# Side-chain edits at an antibody interface with a DUF1491 family protein

The target was a DUF1491 family protein from Rhodobacterales.

Target sequence: MNVRITTEFWISAYRKRLQLLEIPAFVVKKGDDTAGSILIKLNRLDGNAELFHRTLNENFDREWTLFSAASETEIDNTITQQLKFDADLWVLEVEDKNGRHLLDDKSLNA

Starting antibody Fv, numbered sequentially along each chain: VH: EVQLQQSGAELVKPGASVKLSCKASGYFFLFDAMHWVKQRPGRGLEWIGRIQLHNGKTKYNLKFKSKATLTVDKPSSTAYMQLSSLTSEDSAVYYCAREHNSDRPPFDYWGQGTTLTVSS VL: QAVVTQESALTTSPGETVTLTCRSSTGAITDKNIVNWVQEKPRHLFTGLIGGDNYRIPGVPARFSGSLIGNKAALTITGAQTEDEAIYFCALLTRKGIVFGGGTKLTVL

Co-folded model of the target and the binder:
Amino acid sequence: MNVRITTEFWISAYRKRLQLLEIPAFVVKKGDDTAGSILIKLNRLDGNAELFHRTLNENFDREWTLFSAASETEIDNTITQQLKFDADLWVLEVEDKNGRHLLDDKSLNA
Amino acid sequence: EVQLQQSGAELVKPGASVKLSCKASGYFFLFDAMHWVKQRPGRGLEWIGRIQLHNGKTKYNLKFKSKATLTVDKPSSTAYMQLSSLTSEDSAVYYCAREHNSDRPPFDYWGQGTTLTVSS
Amino acid sequence: QAVVTQESALTTSPGETVTLTCRSSTGAITDKNIVNWVQEKPRHLFTGLIGGDNYRIPGVPARFSGSLIGNKAALTITGAQTEDEAIYFCALLTRKGIVFGGGTKLTVL
Repeated sequence: MNVRITTEFWISAYRKRLQLLEIPAFVVKKGDDTAGSILIKLNRLDGNAELFHRTLNENFDREWTLFSAASETEIDNTITQQLKFDADLWVLEVEDKNGRHLLDDKSLNA
Repeated sequence: EVQLQQSGAELVKPGASVKLSCKASGYFFLFDAMHWVKQRPGRGLEWIGRIQLHNGKTKYNLKFKSKATLTVDKPSSTAYMQLSSLTSEDSAVYYCAREHNSDRPPFDYWGQGTTLTVSS
Repeated sequence: QAVVTQESALTTSPGETVTLTCRSSTGAITDKNIVNWVQEKPRHLFTGLIGGDNYRIPGVPARFSGSLIGNKAALTITGAQTEDEAIYFCALLTRKGIVFGGGTKLTVL
């Protein structure tokens, strides 16, 4: 059984990376510290947003995948729907007009 | 409440095709992946494949790659598995099973199973 | 093709601790592998129990836990109860797909 880093540690590392580039990030909803799933909302600050989640790739390793790009209202509705059914879910909002979400940084893979 | 409702039992002839369904309710299913599993008496469980529900991306057990096709109908929250070129070896109970949020351990909730009988 | 082997049957009593194991024919099960545990009760009633990193699926009693023991994955039931009588499957997640063990029938007398 592989010991993976906790969700809380991943969140802390991710937020630190964003902080170093002065990209605002907010914990909208805290989830389960150990194994909670994570949604990342990238707010483009123009009324549009992108929603990312982790999926399992061909090797059953976690990778970040774009779920949807839509209006911020549509993205927020999707988040609200999922929160009804997953109390352990983390939701973070990252604000950047240039779309720097840093989820393609492989040093954050866990 | 999470529910995976599978289609009813099927009796089909060798050489035919069949399409089995798995309708999700009680949750927002597009963040999930769906797995399909075959069970024959005395032979345990065989993993058939996985489909990522929001984008249709699949991975198959090589044994089933030419046998099974996994699809999804997003508006109806229904996953499908088509089995082709049926033989008596395809007679089994088939299950759908959920992988919550596509990053949690698979198989947390299961459908009730669909019995497929292939006979001449 | 990997073969995953489990005890065919185990017997325990209420209140006892019992451990079920899961072994791969292709080598040791290591921390690079993900092993899931599933329970089958009569009438094809399947439910998930434990995933990788000892993740207990919501609603699963705390008496169920997963671990690695030597070259094998293990499911431990601490303080078995009569309702734990069932068939238990492990599932090994590999790069080529998912492989189920043959299942262990647990009897609780």

All structures were computed, and every outcome came from comparing predicted interfaces rather than from measurement.

## Design 1

Proline was put in place of heavy-chain Arg50, with arginine and glutamine in place of light-chain Gly52 and Leu93. Arg50 had rested against target Leu56 and Phe60, and Leu93 against Phe60, while Gly52 had no stable contact.

Predicted affinity was lower, and the starting antibody remained the parent sequence. Gln93 still met Phe60, but Pro50 lost both contacts and Arg52 lay against target Arg4. Lost packing and repulsion between positive charges may both have contributed.

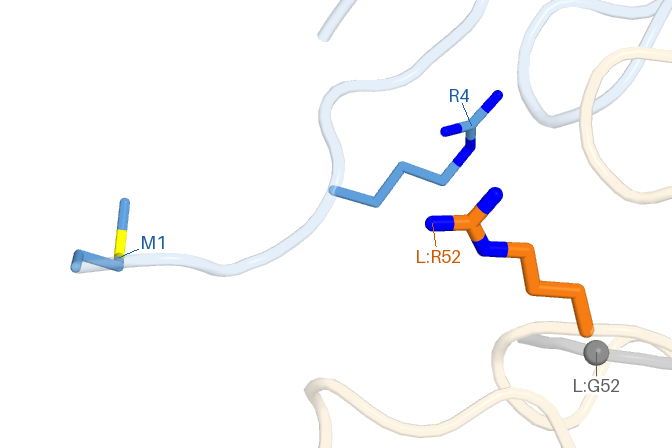
Arginine (orange) in place of light-chain Gly52 (gray), with target Met1 and Arg4 (blue). In every panel, a dashed line is a polar contact in that particular model; the discussion ignores those that don't recur across predictions.

## Design 2

This design carried proline and isoleucine in place of heavy-chain Gly26 and Arg50, and glutamate and phenylalanine in place of light-chain Asp31 and Tyr55. On the target, Gly26 had grazed Phe85, Arg50 had contacted Leu56 and Phe60, and Asp31 and Tyr55 had met Asn2 and Ala35, respectively.

It greatly underperformed in silico and was discarded. The antibody could not be placed reliably on the target, so no particular contact could be blamed.

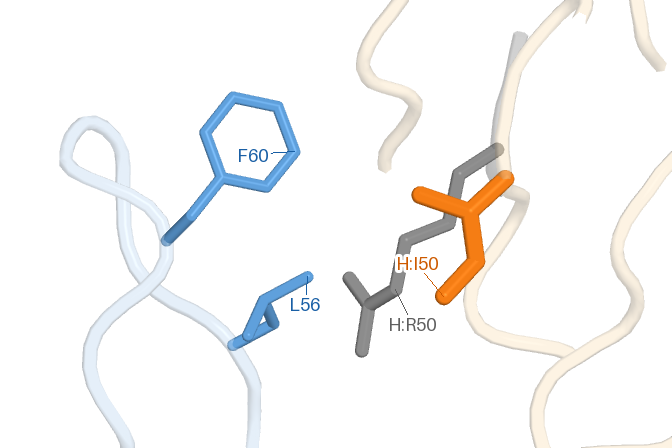
Isoleucine in place of heavy-chain Arg50, with target Leu56 and Phe60.

## Design 3

Asparagine was introduced in place of light-chain Thr94, which had only brushed target Phe60.

Predicted binding was essentially unchanged, and the parent sequence was kept. Asn94 made the same marginal contact, suggesting that neither small polar side chain contributed much.

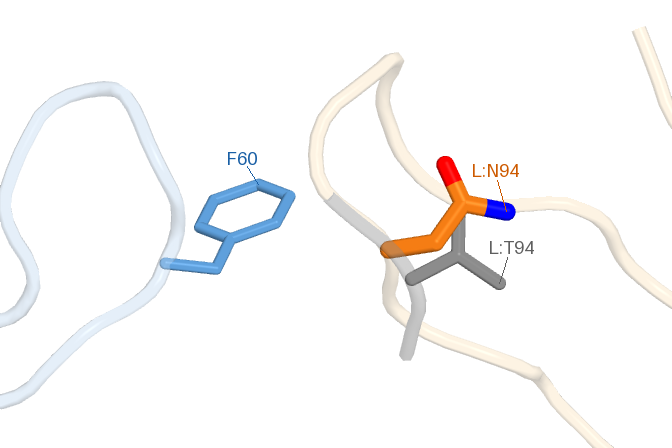
Asparagine in place of light-chain Thr94, with target Phe60.

## Design 4

The sole edit was phenylalanine in place of heavy-chain Leu30, which had lain against target Phe67.

Predicted affinity stayed about level, and the edit was not adopted. Phe30 preserved the contact, but heavy-chain Phe28 lost its own with Phe67, so the larger ring may simply have redistributed the packing.

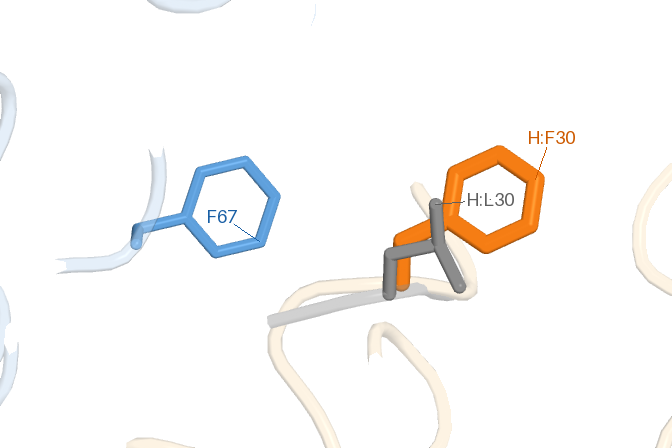
Phenylalanine in place of heavy-chain Leu30, with target Phe67.

## Design 5

Methionine and tyrosine stood in place of heavy-chain Arg50 and His54, and tyrosine in place of light-chain Asn54. Arg50 had touched target Leu56 and Phe60, while His54 had hydrogen-bonded to target His53 and contacted Phe67. Asn54 had no regular partner.

The combination was predicted to destabilize the complex severely and was dropped. No dependable binding geometry emerged, leaving the cause unresolved.

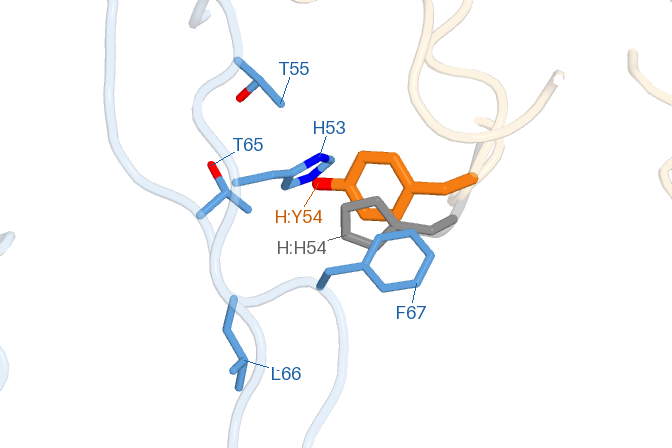
Tyrosine in place of heavy-chain His54, with target His53, Leu66 and Phe67.

## Design 6

Valines were put in place of heavy-chain Phe31 and Arg50, arginine in place of heavy-chain His100, and glutamate in place of light-chain Asp31. Phe31 had nestled among target Leu39, Leu51, His53, Phe67, Thr78 and Gln82. Arg50 had contacted target Leu56 and Phe60, His100 had hydrogen-bonded to Asp86, and Asp31 had touched Asn2.

Predicted binding was sharply reduced, and the parent sequence stood. The modelled complex was too uncertain to interpret. Valine would plausibly underfill the space occupied by Phe31, although that edit was not isolated.

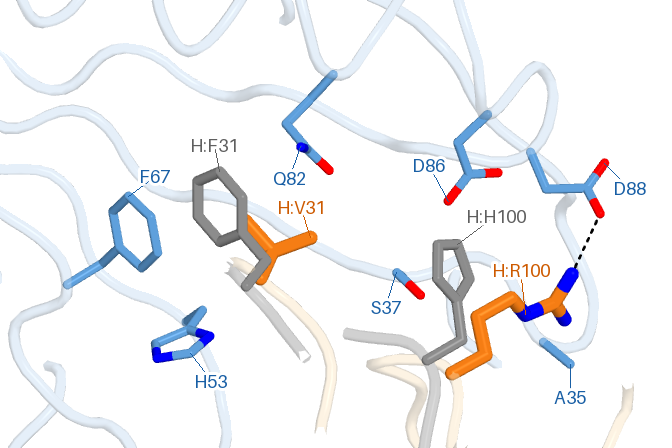
Valine and arginine in place of heavy-chain Phe31 and His100, with target His53, Phe67, Gln82 and Asp86.

## Design 7

Glutamate in place of heavy-chain Asp103 was combined with glutamine, methionine and isoleucine in place of light-chain Lys32, Asn54 and Gly97. Asp103 had formed a salt bridge with target Arg54. Gly97 had skimmed target Phe60, and the other two lacked stable contacts.

The design outperformed the parent sequence in silico and replaced it. Glu103 bridged both target Arg54 and Arg62 and touched Ala35, whereas the new light-chain residues made marginal contacts at most. Glutamate's extra methylene probably helped it span this basic patch, though the gain belonged to the four edits together.

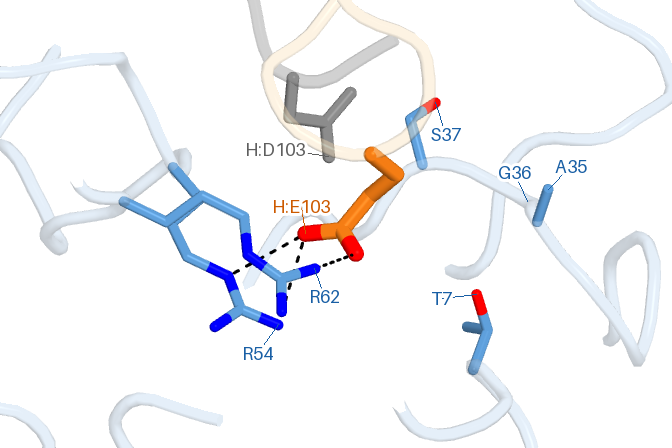
Glutamate in place of heavy-chain Asp103, with target Ala35, Arg54 and Arg62 and the earlier antibody superimposed on the new pose.

## Design 8

Glycine was restored in place of light-chain Ile97, which had scarcely reached target Phe60.

The reversion was expected to leave affinity much the same, so Ile97 stayed. Glycine was equally peripheral, implying that isoleucine had not driven the preceding gain.

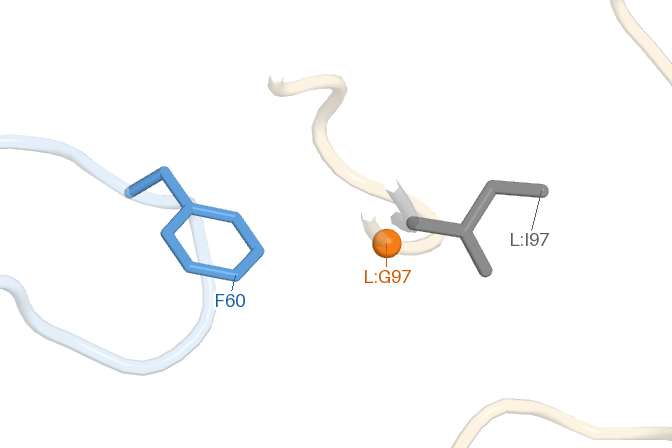
Glycine in place of light-chain Ile97, with target Phe60.

## Design 9

The heavy chain received leucine, isoleucine and leucine in place of Tyr27, Phe28 and His54. On the target, Tyr27 had met Phe85; Phe28 had met Phe67, Thr78 and Gln81; and His54 had met His53 and Phe67.

Predicted affinity was far lower, and the edits were rejected. Leu27 disengaged, Ile28 shifted to Phe85, and Leu54 kept only Phe67. Heavy-chain Phe31 also lost target Leu51 and Thr78, suggesting that removing three rings loosened the whole aromatic cluster.

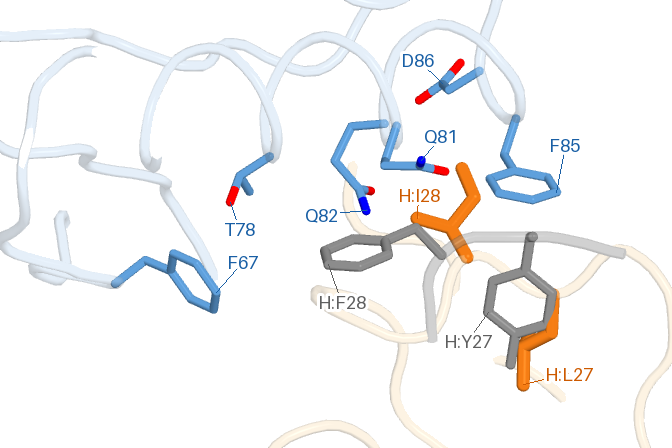
Leucine and isoleucine in place of heavy-chain Tyr27 and Phe28, with target Phe67, Thr78, Gln81 and Phe85.

## Design 10

Isoleucine and glycine were put in place of heavy-chain Phe28 and Ser102, and methionine and proline in place of light-chain Tyr55 and Leu93. Phe28 had contacted target Phe67, Thr78 and Gln81, Tyr55 had touched Ala35, and Leu93 had touched Phe60. Ser102 had no consistent partner.

These edits were expected to reduce affinity and were not retained. Ile28 again moved toward target Phe85, Met55 lost Ala35, Pro93 kept Phe60, and Gly102 made only glancing contacts. The repeated shift hinted that branched isoleucine could not reproduce the ring's fit against Phe67.

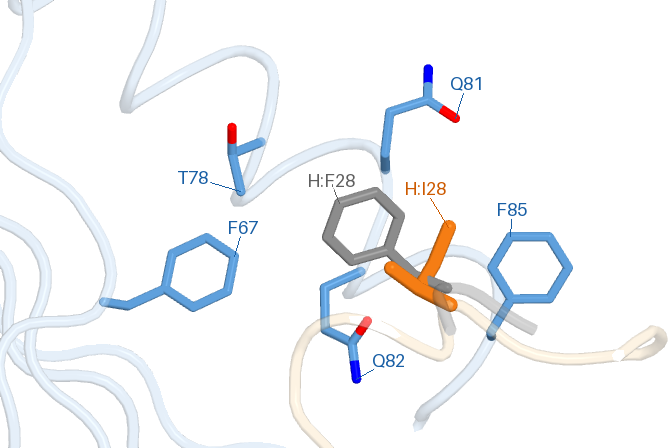
Isoleucine in place of heavy-chain Phe28, with target Phe67, Thr78, Gln81 and Phe85.

## Design 11

Phenylalanines in place of heavy-chain Tyr27 and Leu30 accompanied isoleucine in place of light-chain Asp31. The old residues had touched target Phe85, Phe67 and, faintly, Arg4, respectively.

In silico, the design roughly matched the parent sequence, which was kept. Phe27 only grazed Phe85 and Phe30 retained Phe67, while Ile31 contacted target Asn2 and hydrogen-bonded through its backbone to Arg4. Small gains and losses may have cancelled.

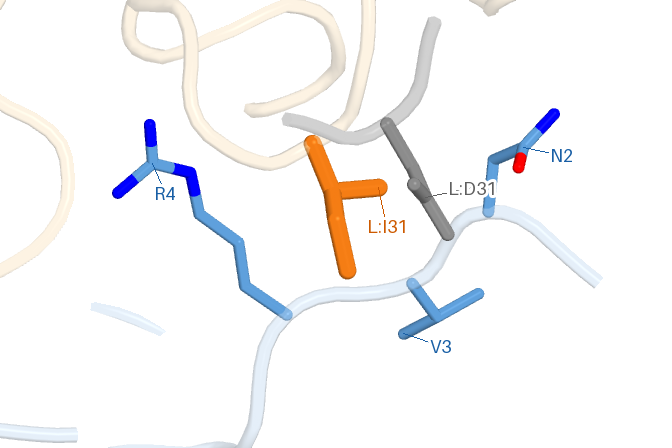
Isoleucine in place of light-chain Asp31, with target Asn2, Val3 and Arg4.

## Design 12

Phenylalanine was introduced in place of light-chain Leu93, which had rested on target Phe60.

Predicted binding was improved, and this became the parent sequence. Phe93 kept the same partner, probably offering the target's ring a broader nonpolar surface. Elsewhere, heavy-chain His54 regained its hydrogen bond to target His53, while light-chain Asp53 lost a salt bridge to target Arg4.

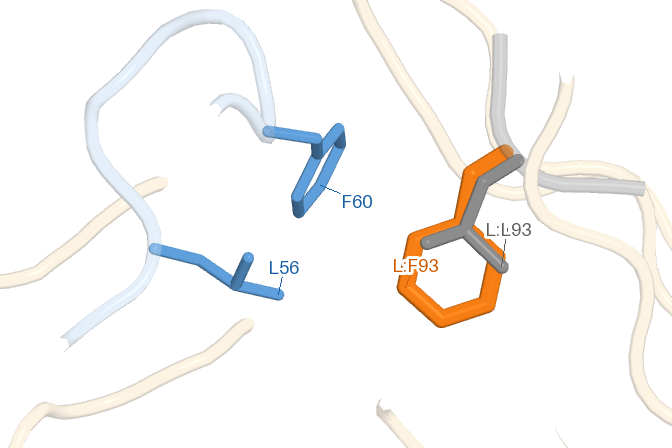
Phenylalanine in place of light-chain Leu93, with target Leu56 and Phe60.

## Design 13

This design had asparagine in place of heavy-chain Pro106, and lysine and glycine in place of light-chain Arg95 and Ile97. Pro106 had no stable contact, Arg95 had formed a salt bridge with target Asp61, and Ile97 had brushed Phe60.

The edits were predicted to stabilize the complex, and all were carried forward. Their own contacts did not explain this: Lys95 lost the salt bridge, and none engaged the target closely. However, heavy-chain Ser102 gained packing against target Arg54 and a backbone hydrogen bond to Arg62. Removing proline may have let that loop settle differently.

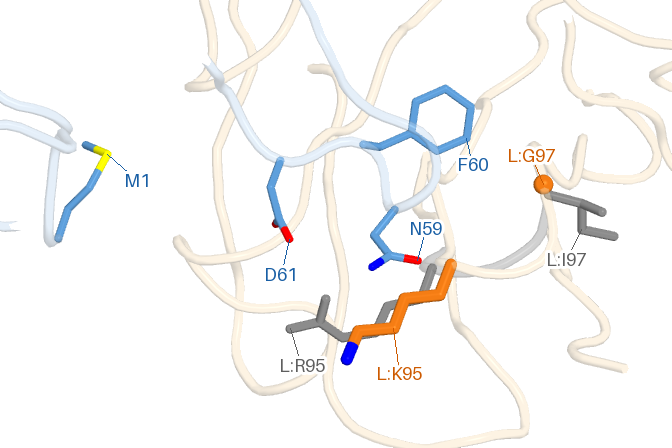
Lysine and glycine in place of light-chain Arg95 and Ile97, with target Asn59, Phe60 and Asp61.

## Design 14

Valine and tryptophan stood in place of heavy-chain Leu30 and Asn101. Leu30 had contacted target Phe67, and Asn101 had hydrogen-bonded to target Ser37 and the backbone of Ala35.

The design underperformed in silico and was set aside. Val30 kept Phe67, while Trp101 spread across target Ser37, Ile38, Leu39, His53 and Leu89 without either hydrogen bond. The broader packing apparently did not repay the lost polar bonds, although the smaller valine may have contributed.

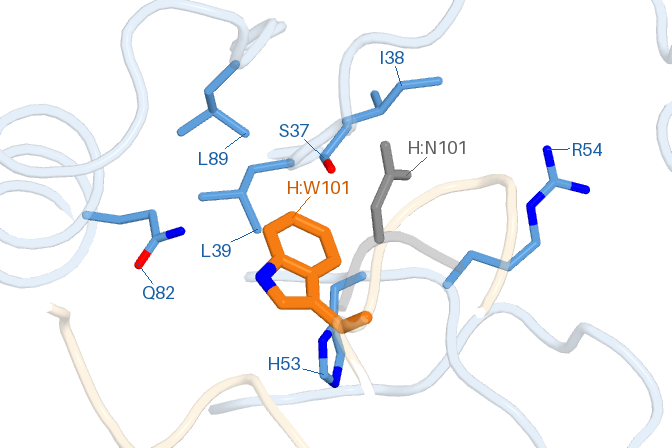
Tryptophan in place of heavy-chain Asn101, with target Ser37, Ile38, Leu39, His53 and Leu89.

## Design 15

Alanine and tyrosine were put in place of heavy-chain Lys59 and Glu99. Lys59 had lain along target Glu58 and Phe60, hydrogen-bonding to the Glu58 backbone, while Glu99 had just reached Leu56.

Predicted affinity was much lower, and neither edit was kept. Tyr99 leaned on Leu56, but Ala59 merely grazed Glu58, and heavy-chain Arg50 also lost Phe60. Alanine likely lacked the reach and polar tip suited to this target loop, though the bulky tyrosine could also have interfered.

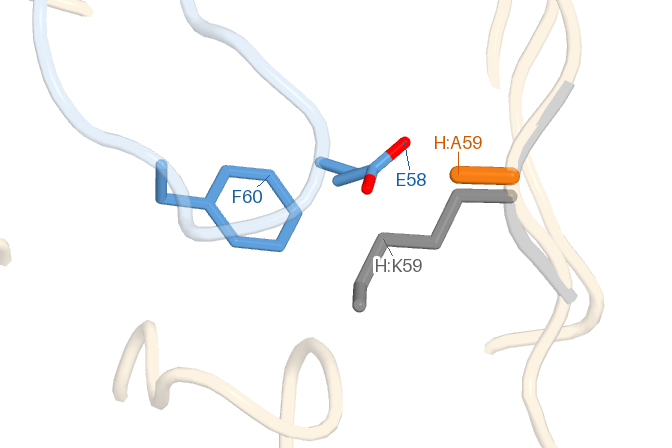
Alanine in place of heavy-chain Lys59, with target Glu58 and Phe60.

## Design 16

Alanine in place of heavy-chain Ser102 was paired with lysine in place of light-chain Gln32. Ser102 had contacted target Arg54 and Thr55, with hydrogen bonds to the Arg54 backbone and, through its own backbone, to Arg62. Gln32 had no lasting contact.

The pair was expected to enhance affinity and entered the parent sequence. Ala102 kept all but the hydrogen bond to Arg54, heavy-chain Glu103 gained packing against that arginine, and Lys32 had no stable partner. The serine hydroxyl thus seemed dispensable, although neither edit was tested alone.

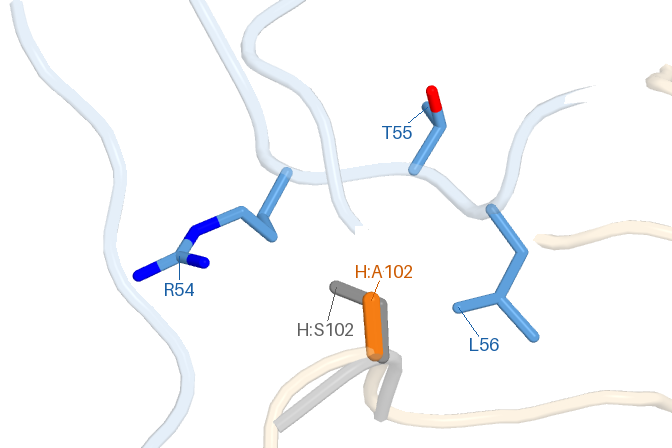
Alanine in place of heavy-chain Ser102, with target Arg54, Thr55 and Leu56.

## Design 17

Asparagine was introduced in place of heavy-chain Phe29, which had made no sustained contact with the target.

Predicted binding was greatly reduced, and the edit was discarded. Asn29 lightly touched target Gln82 and Asp86, but heavy-chain Phe28 lost target Phe67 and Thr78, and heavy-chain Phe31 lost target Leu51. Phe29 had probably supported the loop from within, positioning its neighbours.

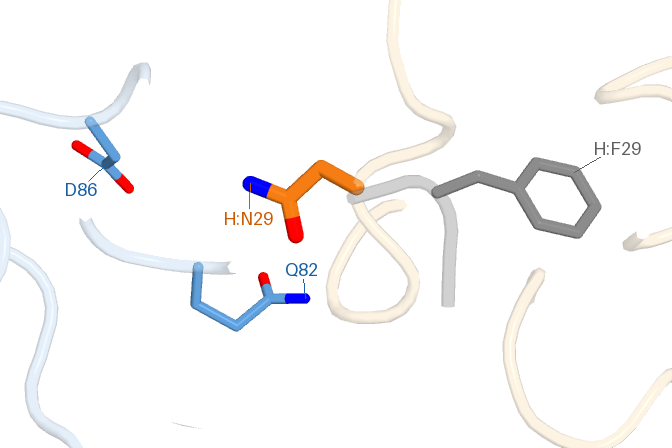
Asparagine in place of heavy-chain Phe29, with target Gln82 and Asp86.

## What the predictions favored

Design 16 was the best overall, with far higher predicted affinity than the starting antibody and a confidently modelled interface. It differed from the start at heavy-chain Ala102, Glu103 and Asn106 and light-chain Met54, Phe93 and Lys95.

Final sequence: VH: EVQLQQSGAELVKPGASVKLSCKASGYFFLFDAMHWVKQRPGRGLEWIGRIQLHNGKTKYNLKFKSKATLTVDKPSSTAYMQLSSLTSEDSAVYYCAREHNAERPNFDYWGQGTTLTVSS VL: QAVVTQESALTTSPGETVTLTCRSSTGAITDKNIVNWVQEKPRHLFTGLIGGDMYRIPGVPARFSGSLIGNKAALTITGAQTEDEAIYFCALFTKKGIVFGGGTKLTVL

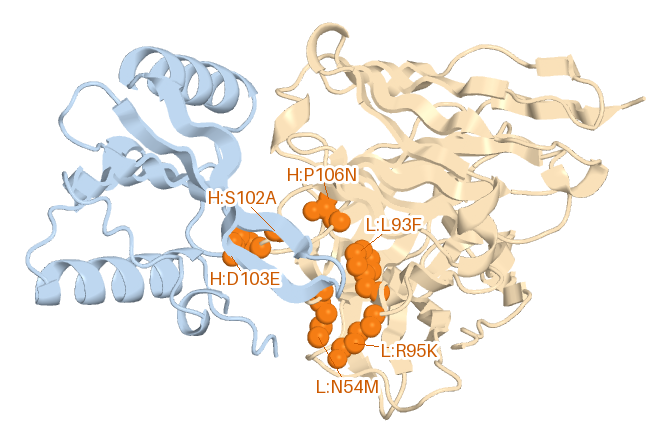
The final complex, with the target pale blue, the antibody pale orange and side chains that differ from the start as orange spheres.

The predictions favored covering two nonpolar patches. Around target Phe67, this meant aromatic rings at heavy-chain positions 28 and 31, apparently supported by Phe29, with leucine or phenylalanine at position 30. Around target Leu56 and Phe60, it meant phenylalanine at light-chain position 93, the only gain traced to a single edit. Beside it, heavy-chain Arg50 and Lys59 supplied long side chains that both packed and hydrogen-bonded to the target backbone.

In the third heavy-chain binding loop, the predictions favored a hydrogen-bonding asparagine at 101, a small residue at 102, and a glutamate at 103 within reach of the target's arginines.

They most directly disfavored asparagine in place of heavy-chain Phe29. Combined edits also argued, less specifically, against replacing heavy-chain Arg50 or Lys59, removing the rings at heavy-chain positions 28 and 31, exchanging the hydrogen bonds of heavy-chain Asn101 for bulk, or adding positive charge at light-chain position 52 beside target Arg4.